A phenylalanine on one of the target's helices stands out at this site, with methionine and threonine beside it. Nearby lie a loop bearing leucine, valine and another phenylalanine, and several acidic side chains. The target is a putative ester cyclase from Mycobacteriales, and the binder is a 67-residue minibinder that meets it through its second helix.

Target sequence: MNDNVEARLVQRAVAALNGGDIDAYLEAFALDCLRWVSGLDVPFTVPDIRENLSQLFAAFDRLQLHEDLLFGGDGHVCARWTLSGIHTGEYGGIAPTHREIAVETCEVYTFTGGKVTECHVYGETMSLFNQLSGSTHD

Starting binder sequence: SKEELIKELEATIKEAEDLIKQIEEVLEALKKDPNDEDLHKELRKLRFQLFIADIMIEILREKIKNA

Folding the sequences together gives this model.
């Protein structure tokens, strides 16, 4: 059990997301939260995050975010996740490939007033599209 | 095949060029109405689509290099 309150909030939010409850997941986020994706110089707003999550769940069967590492301190939570699923619908302009994905990502959540106000994401987009394209070996 | 990868690369570059044109059009529209929420949402969408296209161009170039 993680003793950090903010770490537990992230864990509960992701558990809700894994159950398909996007609204419950987003309750952890301030209305003005900004999500920054490494390599992209414009952030996503909460409505953008909601739309993207909805598209992800529509495009991938058995979508799950698995906790590999999570710790909190000093108003931040750092988590390594593995996003798994099967690519059965169009996503990001890519027709269904039926590939199984396992995308490792690192997310850093910054809390203000008990809510996530910033989220920084590393490694997600490049890894996902590499896996969908079959650009690795075999 | 290498030829198929080259065709896919050319199509993706064309898509990126089209996205850049659309971004320029939205930026021009924002000069007239800088607080238009729909235009800002469209800009973020186009910027993300261009980011994906750039990633795919990189992936395709690497695949062609190794073909």
């Amino acid at each position: 059990m993680n003793d950090n309150v903010e770490a537990r909030l992230v864990q509960r939010a992701v558990a809700a997301l894994n159950g398909g409850d996007i609204d419950a997941y987003l309750e952890a986020f301030a209305l003005d939260c900004l999500r920054w994706v490494s390599g992209l110089d414009v952030p996503f707003t909460v409505p953008d995050i909601r739309e993207n999550l909805s598209q992800l769940f529509a495009a991938f069967d058995r979508l799950q975010l698995h906790e590999d590492l999570l710790f909190g301190g000093d108003g931040h939570v750092c988590a390594r996740w593995t996003l798994s699923g099967i690519h059965t619908g169009e996503y990001g302009g890519i027709a269904p490939t039926h590939r199984e994905i396992a995308v490792e990502t690192c997310e850093v959540y910054t809390f203000t007033g008990g809510k996530v106000t910033e989220c920084h994401v590393y490694g997600e987009t490049m890894s996902l599209f590499n896996q969908l394209s079959g650009s690795t070996h075999d | 095949s290498k030829e198929e990868l080259i065709k896919e690369l050319e199509a993706t570059i064309k898509e990126a060029e089209d996205l850049i044109k659309q971004i320029e059009e939205v930026l021009e529209a924002l000069k007239k109405d800088p607080n238009d929420e729909d235009l800002h949402k469209e800009l973020r969408k186009l910027r993300f689509q261009l980011f994906i296209a750039d990633i795919m161009i990189e992936i395709l170039r690497e695949k062609i290099k190794n073909a």

That helical phenylalanine is target Phe129. All structures and outcomes here are computed, and none has been checked by experiment. Each step is compared with the baseline, the best design up to that point.

## Step 1: positions 48 and 63

The binder takes arginine in place of Phe48 and methionine in place of Lys63. Phe48 rests against target Leu40 and Phe44, while Lys63 hydrogen-bonds to the backbone of target Ser133 and touches Ser135. Should the binder carry both substitutions, its affinity is predicted to fall.

No reliable bound arrangement emerges. A charge facing the hydrophobic loop is a plausible cause, though the two effects cannot be separated. The starting design remains the baseline.

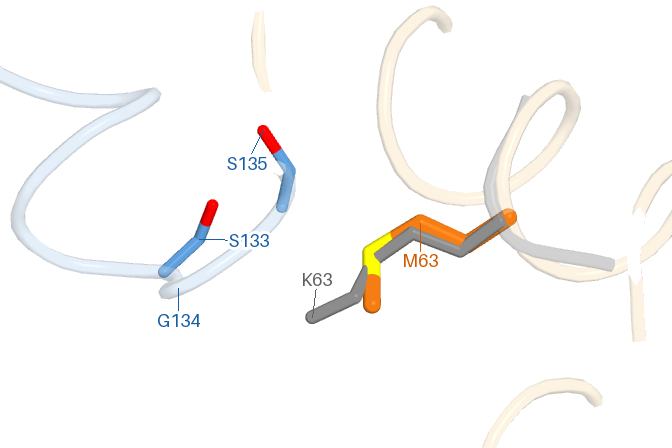
Methionine in place of Lys63 is overlaid on the earlier pose near target Ser133 and Ser135, with the old side chain gray, the new one orange and target residues blue. Here and below, any dashes link polar atoms that lie close in one sampled model; some don't hold up in repeat predictions, and the text doesn't count them.

## Step 2: position 48

Tryptophan goes in place of Phe48, the ring lying against target Leu40 and Phe44. Versus the baseline, this variant is predicted to be the far stronger binder.

Trp48 contacts target Phe44 and Thr125. The larger indole probably helps by spanning the space between the target's loop and helix. This variant becomes the baseline.

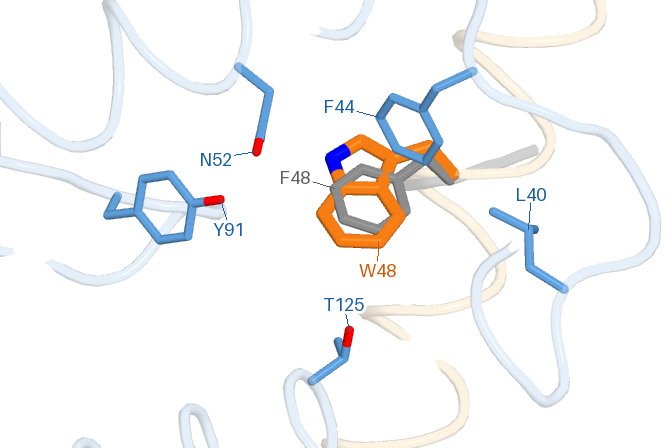
Tryptophan in place of Phe48 is shown among target Leu40, Phe44, Asn52, Tyr91 and Thr125.

## Step 3: position 55

Valine stands in place of Ile55, which sits against target Thr125 and Met126. The variant shows greatly reduced binding in the prediction.

Val55 keeps target Met126 but loses Thr125, and binder Ile59 now also reaches Met126. Valine is just one carbon smaller, so the size of the penalty suggests a close fit here. Ile55 stays.

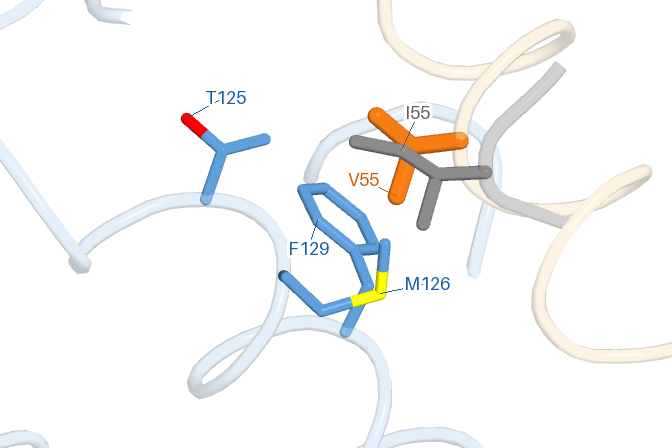
Valine in place of Ile55 appears with target Thr125, Met126 and Phe129.

## Step 4: position 65

The substitution is alanine in place of Lys65, which has no consistent contact with the target. The modelled interaction is essentially unaffected.

Ala65 finds no partner either, as expected of a position outside the interface. The baseline keeps Lys65.

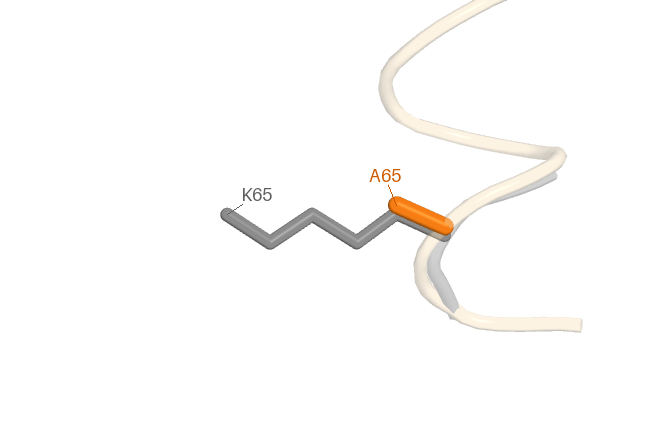
Alanine in place of Lys65 is shown with no target residue near enough to draw.

## Step 5: positions 58 and 59

This step puts methionine in place of Glu58 and leucine in place of Ile59. Glu58 only grazes target Met126, and Ile59 lies against target Phe129 and Asn130. With both in place, predicted binding is much weaker than for the baseline.

Met58 settles against target Met126 and Leu59 keeps the isoleucine's partners, so the contacts do not explain the loss. Altered branching or the missing charge could each matter. Neither substitution is kept.

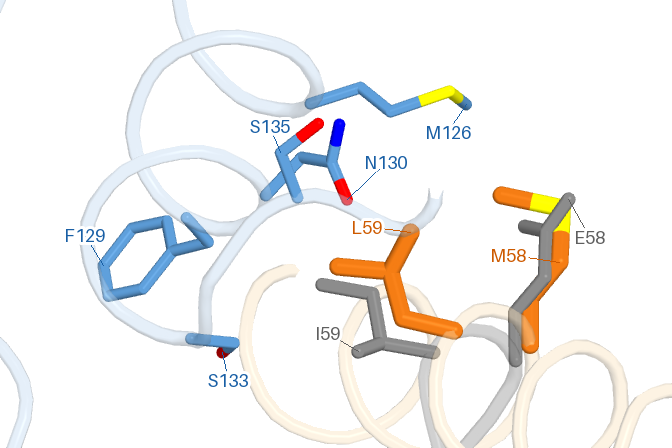
Methionine in place of Glu58 and leucine in place of Ile59 appear near target Met126, Phe129 and Asn130.

## Step 6: position 47

Tyrosine goes in place of Arg47, which forms a salt bridge with target Asp41 and leans on target Val42. When it is introduced into the baseline, computed binding is left essentially unchanged.

Tyr47 lies against the same residues without the ion pair. Contact from the ring may make up for the lost attraction. Arg47 stays.

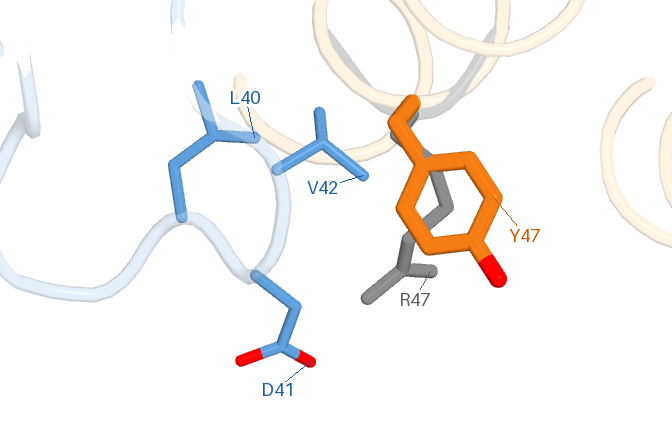
Tyrosine in place of Arg47 is drawn beside target Leu40, Asp41 and Val42.

## Step 7: position 63

The binder takes histidine in place of Lys63, which touches target Ser133 and hydrogen-bonds to its backbone. Should the binder carry this histidine, its affinity is expected to hold steady.

His63 still touches target Ser133 but makes no hydrogen bond, suggesting that this bond at the rim contributes little. The baseline is unchanged.

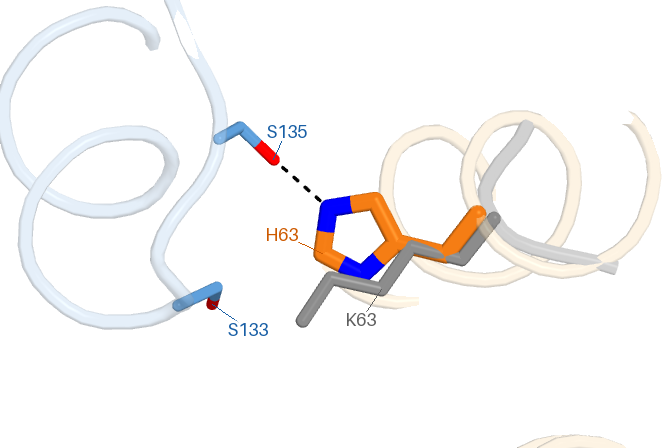
Histidine in place of Lys63 is shown near target Ser133 and Ser135.

## Step 8: positions 41 and 42

The substitutions are tyrosine in place of Lys41 and lysine in place of Glu42. Neither old residue holds a lasting contact in the baseline, although Lys41 pairs with target Glu51 in the starting design. Versus the baseline, the variant is predicted to be the stronger binder.

Tyr41 hydrogen-bonds to target Glu51, while Lys42 has no regular partner. Binder Lys45 also gains a salt bridge to that glutamate, and Trp48 picks up target Leu40. Better engagement of the glutamate may explain the gain, but neither substitution can be credited alone. Both are carried forward.

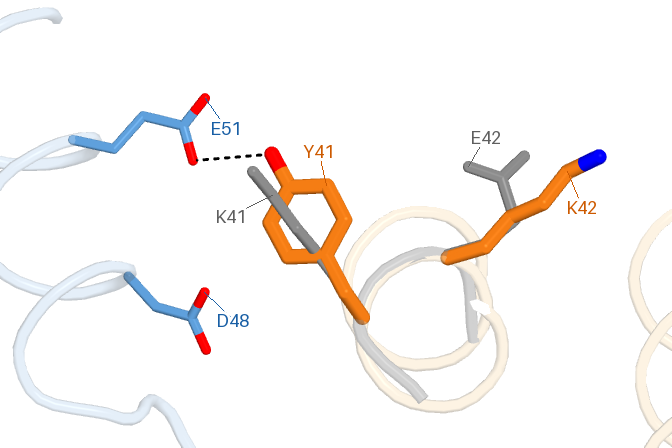
Tyrosine in place of Lys41 and lysine in place of Glu42 appear with target Asp48 and Glu51.

## Step 9: position 52

Methionine stands in place of Ile52, which rests on target Phe129. The predicted interaction with the target suffers.

Met52 still meets that ring. Binder Ile55 gains target Phe129 and Ile59 gains target Met126, but Met56 loses target Ile94. The longer, more flexible chain may rearrange its neighbours into a poorer fit. Ile52 stays.

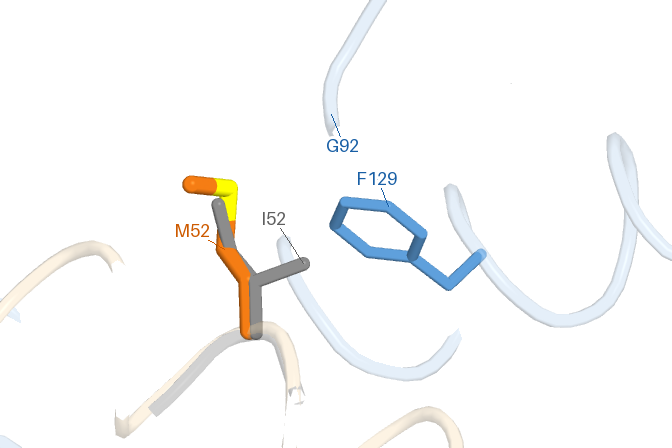
Methionine in place of Ile52 is drawn with target Gly92 and Phe129.

## Step 10: position 51

Glycine goes in place of Phe51, whose ring nestles among target Val37, Gly39, Leu40 and Thr125. With glycine there, modelled binding is far weaker than for the baseline.

Gly51 merely brushes target Leu40. Binder Trp48 leaves target Leu40 and Thr125 for target Val42 and Asp48, hydrogen-bonding to the valine's backbone, and Met56 loses target Ile94. Removing the ring probably leaves a cavity, and glycine may also loosen the helix. Phe51 is retained.

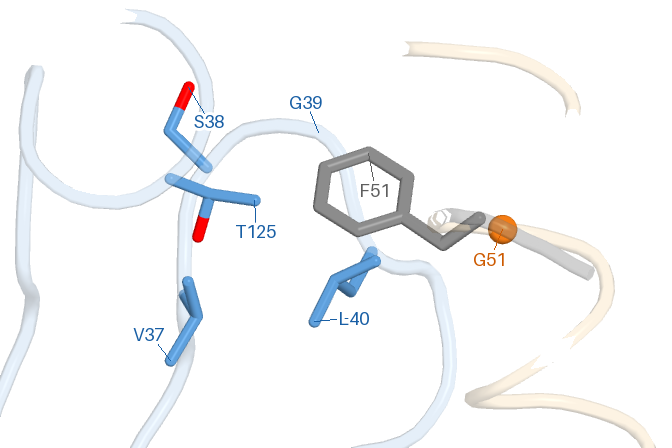
Glycine in place of Phe51 is shown among target Val37, Gly39, Leu40 and Thr125.

## Step 11: positions 48 and 52

This step puts isoleucine in place of Trp48 and glutamate in place of Ile52. Trp48 contacts target Leu40, Phe44 and Thr125, and Ile52 contacts target Phe129. When the pair enters the baseline, predicted binding is greatly weakened.

Ile48 reaches target Val42 and Phe44, and Glu52 lies on target Phe129. Binder Tyr41 loses its hydrogen bond, while Met56, Ile59 and Lys63 gain contacts along the target helix. Losing the indole and setting a carboxylate against a nonpolar ring could both be costly. Neither substitution is kept.

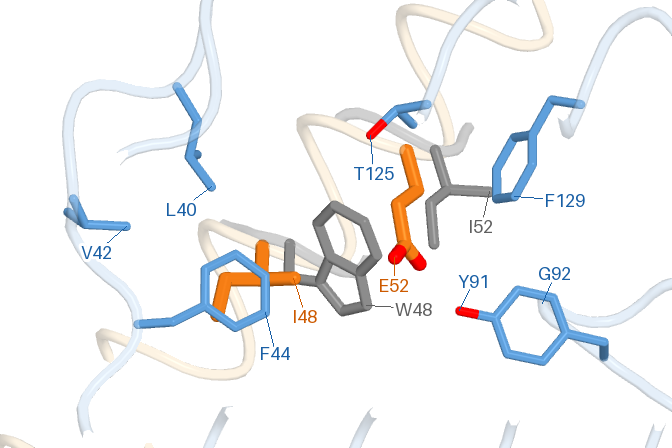
Isoleucine in place of Trp48 and glutamate in place of Ile52 appear with target Leu40, Val42, Phe44, Thr125 and Phe129.

## Step 12: position 66

The binder takes alanine in place of Asn66, a residue near its C-terminus with no stable target contact. Should it carry this alanine, its computed affinity will stay about level.

Ala66 is likewise unengaged, which probably explains the indifference. Asn66 remains.

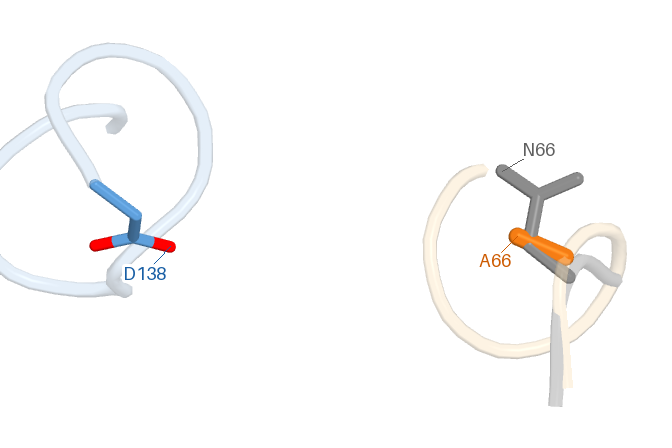
Alanine in place of Asn66 is drawn with target Asp138.

## Step 13: positions 48 and 51

The substitutions are leucine in place of Trp48 and histidine in place of Phe51. Both old rings touch target Leu40 and Thr125, with Trp48 also reaching target Phe44, and Phe51 target Val37 and Gly39. Versus the baseline, this variant is expected to be a much weaker binder.

Its placement on the target is uncertain. Shrinking one side chain while making its neighbour polar probably breaks up a shared hydrophobic patch, though the part each plays is unknown. The baseline stands.

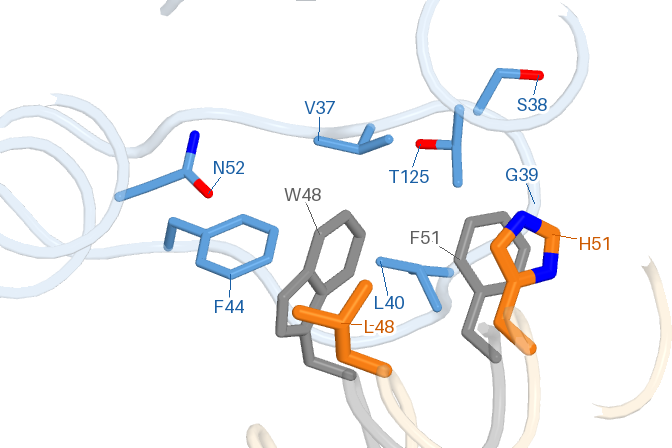
Leucine in place of Trp48 and histidine in place of Phe51 are shown with target Val37, Leu40, Phe44 and Thr125.

## Step 14: position 51

Threonine goes in place of Phe51, the ring between target Thr125 and the stretch from Val37 to Leu40. The variant shows sharply reduced predicted binding.

There is no dependable pose from which to read contacts. Like glycine, threonine is probably too small to fill the ring's space, and it is also a modest helix former. Phe51 stays.

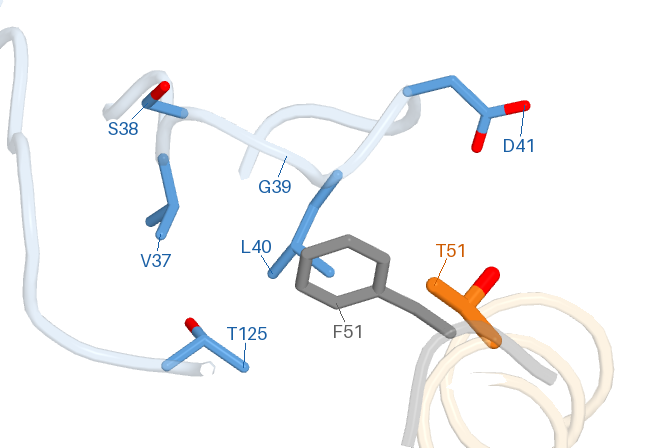
Threonine in place of Phe51 appears among target Val37, Gly39, Leu40 and Thr125.

## Step 15: position 43

Tyrosine stands in place of Leu43, which has no persistent contact with the target. The modelled interaction benefits.

Tyr43 only skims target Val42, too little to explain the gain clearly. An indirect effect on how the binder's helix sits is possible. Tyr43 joins the baseline.

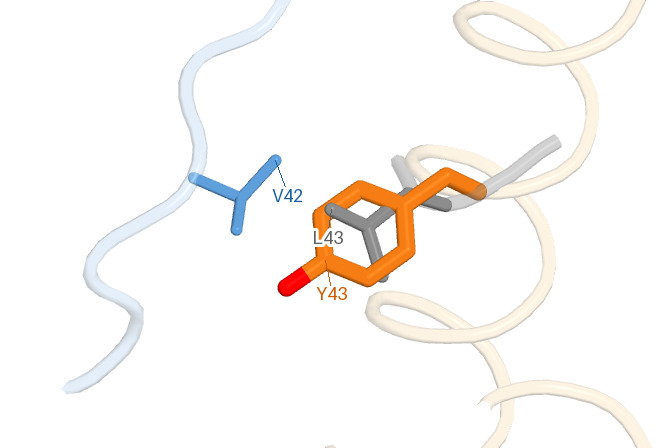
Tyrosine in place of Leu43 is drawn beside target Val42.

## Step 16: position 56

The binder takes lysine in place of Met56, which lies against target Ile94 and Phe129. With lysine there, predicted binding is about the same as for the baseline.

Lys56 keeps both partners and adds a hydrogen bond to the backbone of target Gly92. Its aliphatic stem probably mimics methionine, while the bond may offset the cost of partly burying a charge. Met56 is retained.

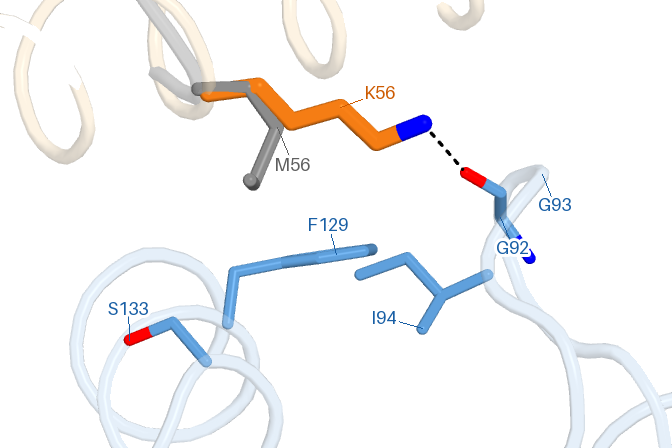
Lysine in place of Met56 is shown with target Gly92, Ile94 and Phe129.

## Step 17: position 44

Asparagine goes in place of Arg44, which lies along target Val42 and Thr45 and forms a salt bridge with target Asp48. When it is introduced, computed binding is severely weakened.

Asn44 makes only glancing contact with target Val42, Pro43 and Asp48. The short, neutral amide apparently lacks both the reach and the charge for this spot. Arg44 stays.

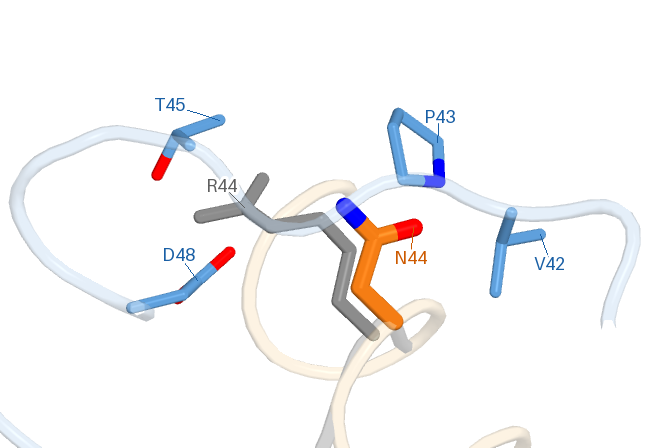
Asparagine in place of Arg44 appears with target Val42, Pro43, Thr45 and Asp48.

## Step 18: position 44

The substitution is leucine in place of Arg44, the partner of target Val42, Thr45 and Asp48. Should the binder carry this leucine, its affinity is predicted to drop steeply.

The variant cannot be placed on the target with confidence. Since neither a polar nor a hydrophobic replacement serves, arginine's length and positive charge are the likely requirements. The baseline is unchanged.

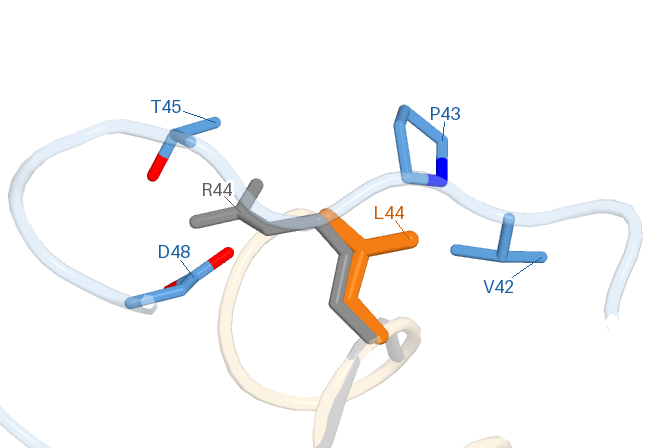
Leucine in place of Arg44 is overlaid on the earlier pose beside target Val42, Pro43, Thr45 and Asp48.

## Step 19: position 56

Phenylalanine stands in place of Met56, which touches target Ile94 and Phe129. The interaction is predicted to suffer.

Phe56 has the same partners, so contacts alone give no reason. Methionine and lysine are both slender and flexible, and a rigid ring may fit the space less well. Met56 stays.

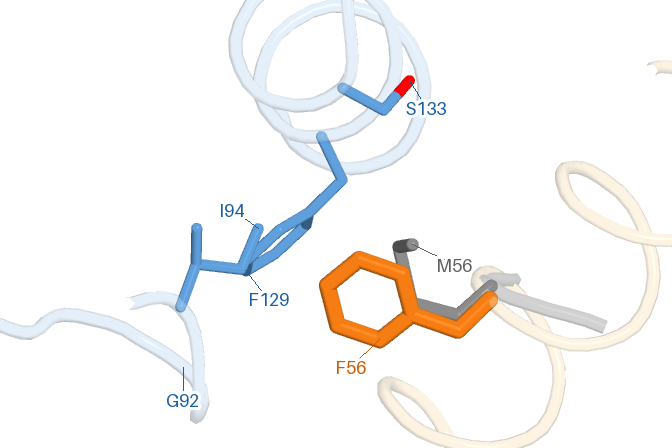
Phenylalanine in place of Met56 is drawn with target Gly92, Ile94, Phe129 and Ser133.

## The resulting design

The best design overall is the baseline set in step 15: SKEELIKELEATIKEAEDLIKQIEEVLEALKKDPNDEDLHYKYRKLRWQLFIADIMIEILREKIKNA

It differs from the start by Tyr41, Lys42, Tyr43 and Trp48. Its predicted binding is far stronger, and its interface is modelled with confidence.

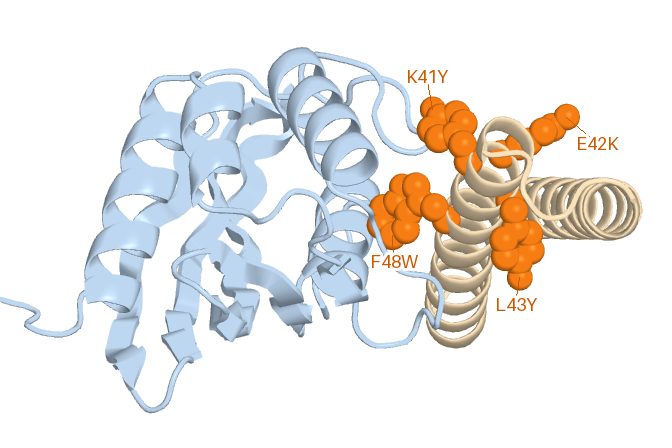
The whole final complex is shown with the target pale blue, the binder pale orange and the side chains that differ from the start as orange spheres.

## What the target wants from a binder

The predictions favor large aromatic side chains at binder positions 48 and 51, between the target's hydrophobic loop and its Thr125. Tryptophan does much better than phenylalanine at 48, and phenylalanine much better than glycine or threonine at 51. On the acidic side, they favor arginine at 44 to reach target Asp48, and the Tyr41 and Lys42 pair, with which binder Tyr41 and Lys45 both engage target Glu51. Tyrosine at 43 also helps, for reasons that remain unclear.

Along the target helix bearing Met126 and Phe129, shape appears to matter as well as hydrophobicity. The favored arrangement has isoleucine at binder positions 52 and 55 and a flexible chain, methionine or lysine, at 56. Ile59 completes the row, though it is never varied alone. Position 47 tolerates tyrosine, 63 histidine, and 65 and 66 alanine, all without predicted gain.

The predictions argue against removing the rings at 48 and 51, putting a shorter neutral residue at 44, trimming 55 to valine, or using methionine at 52 or phenylalanine at 56. Charges at 48 and 52 are also suspect, although that evidence comes only from paired substitutions.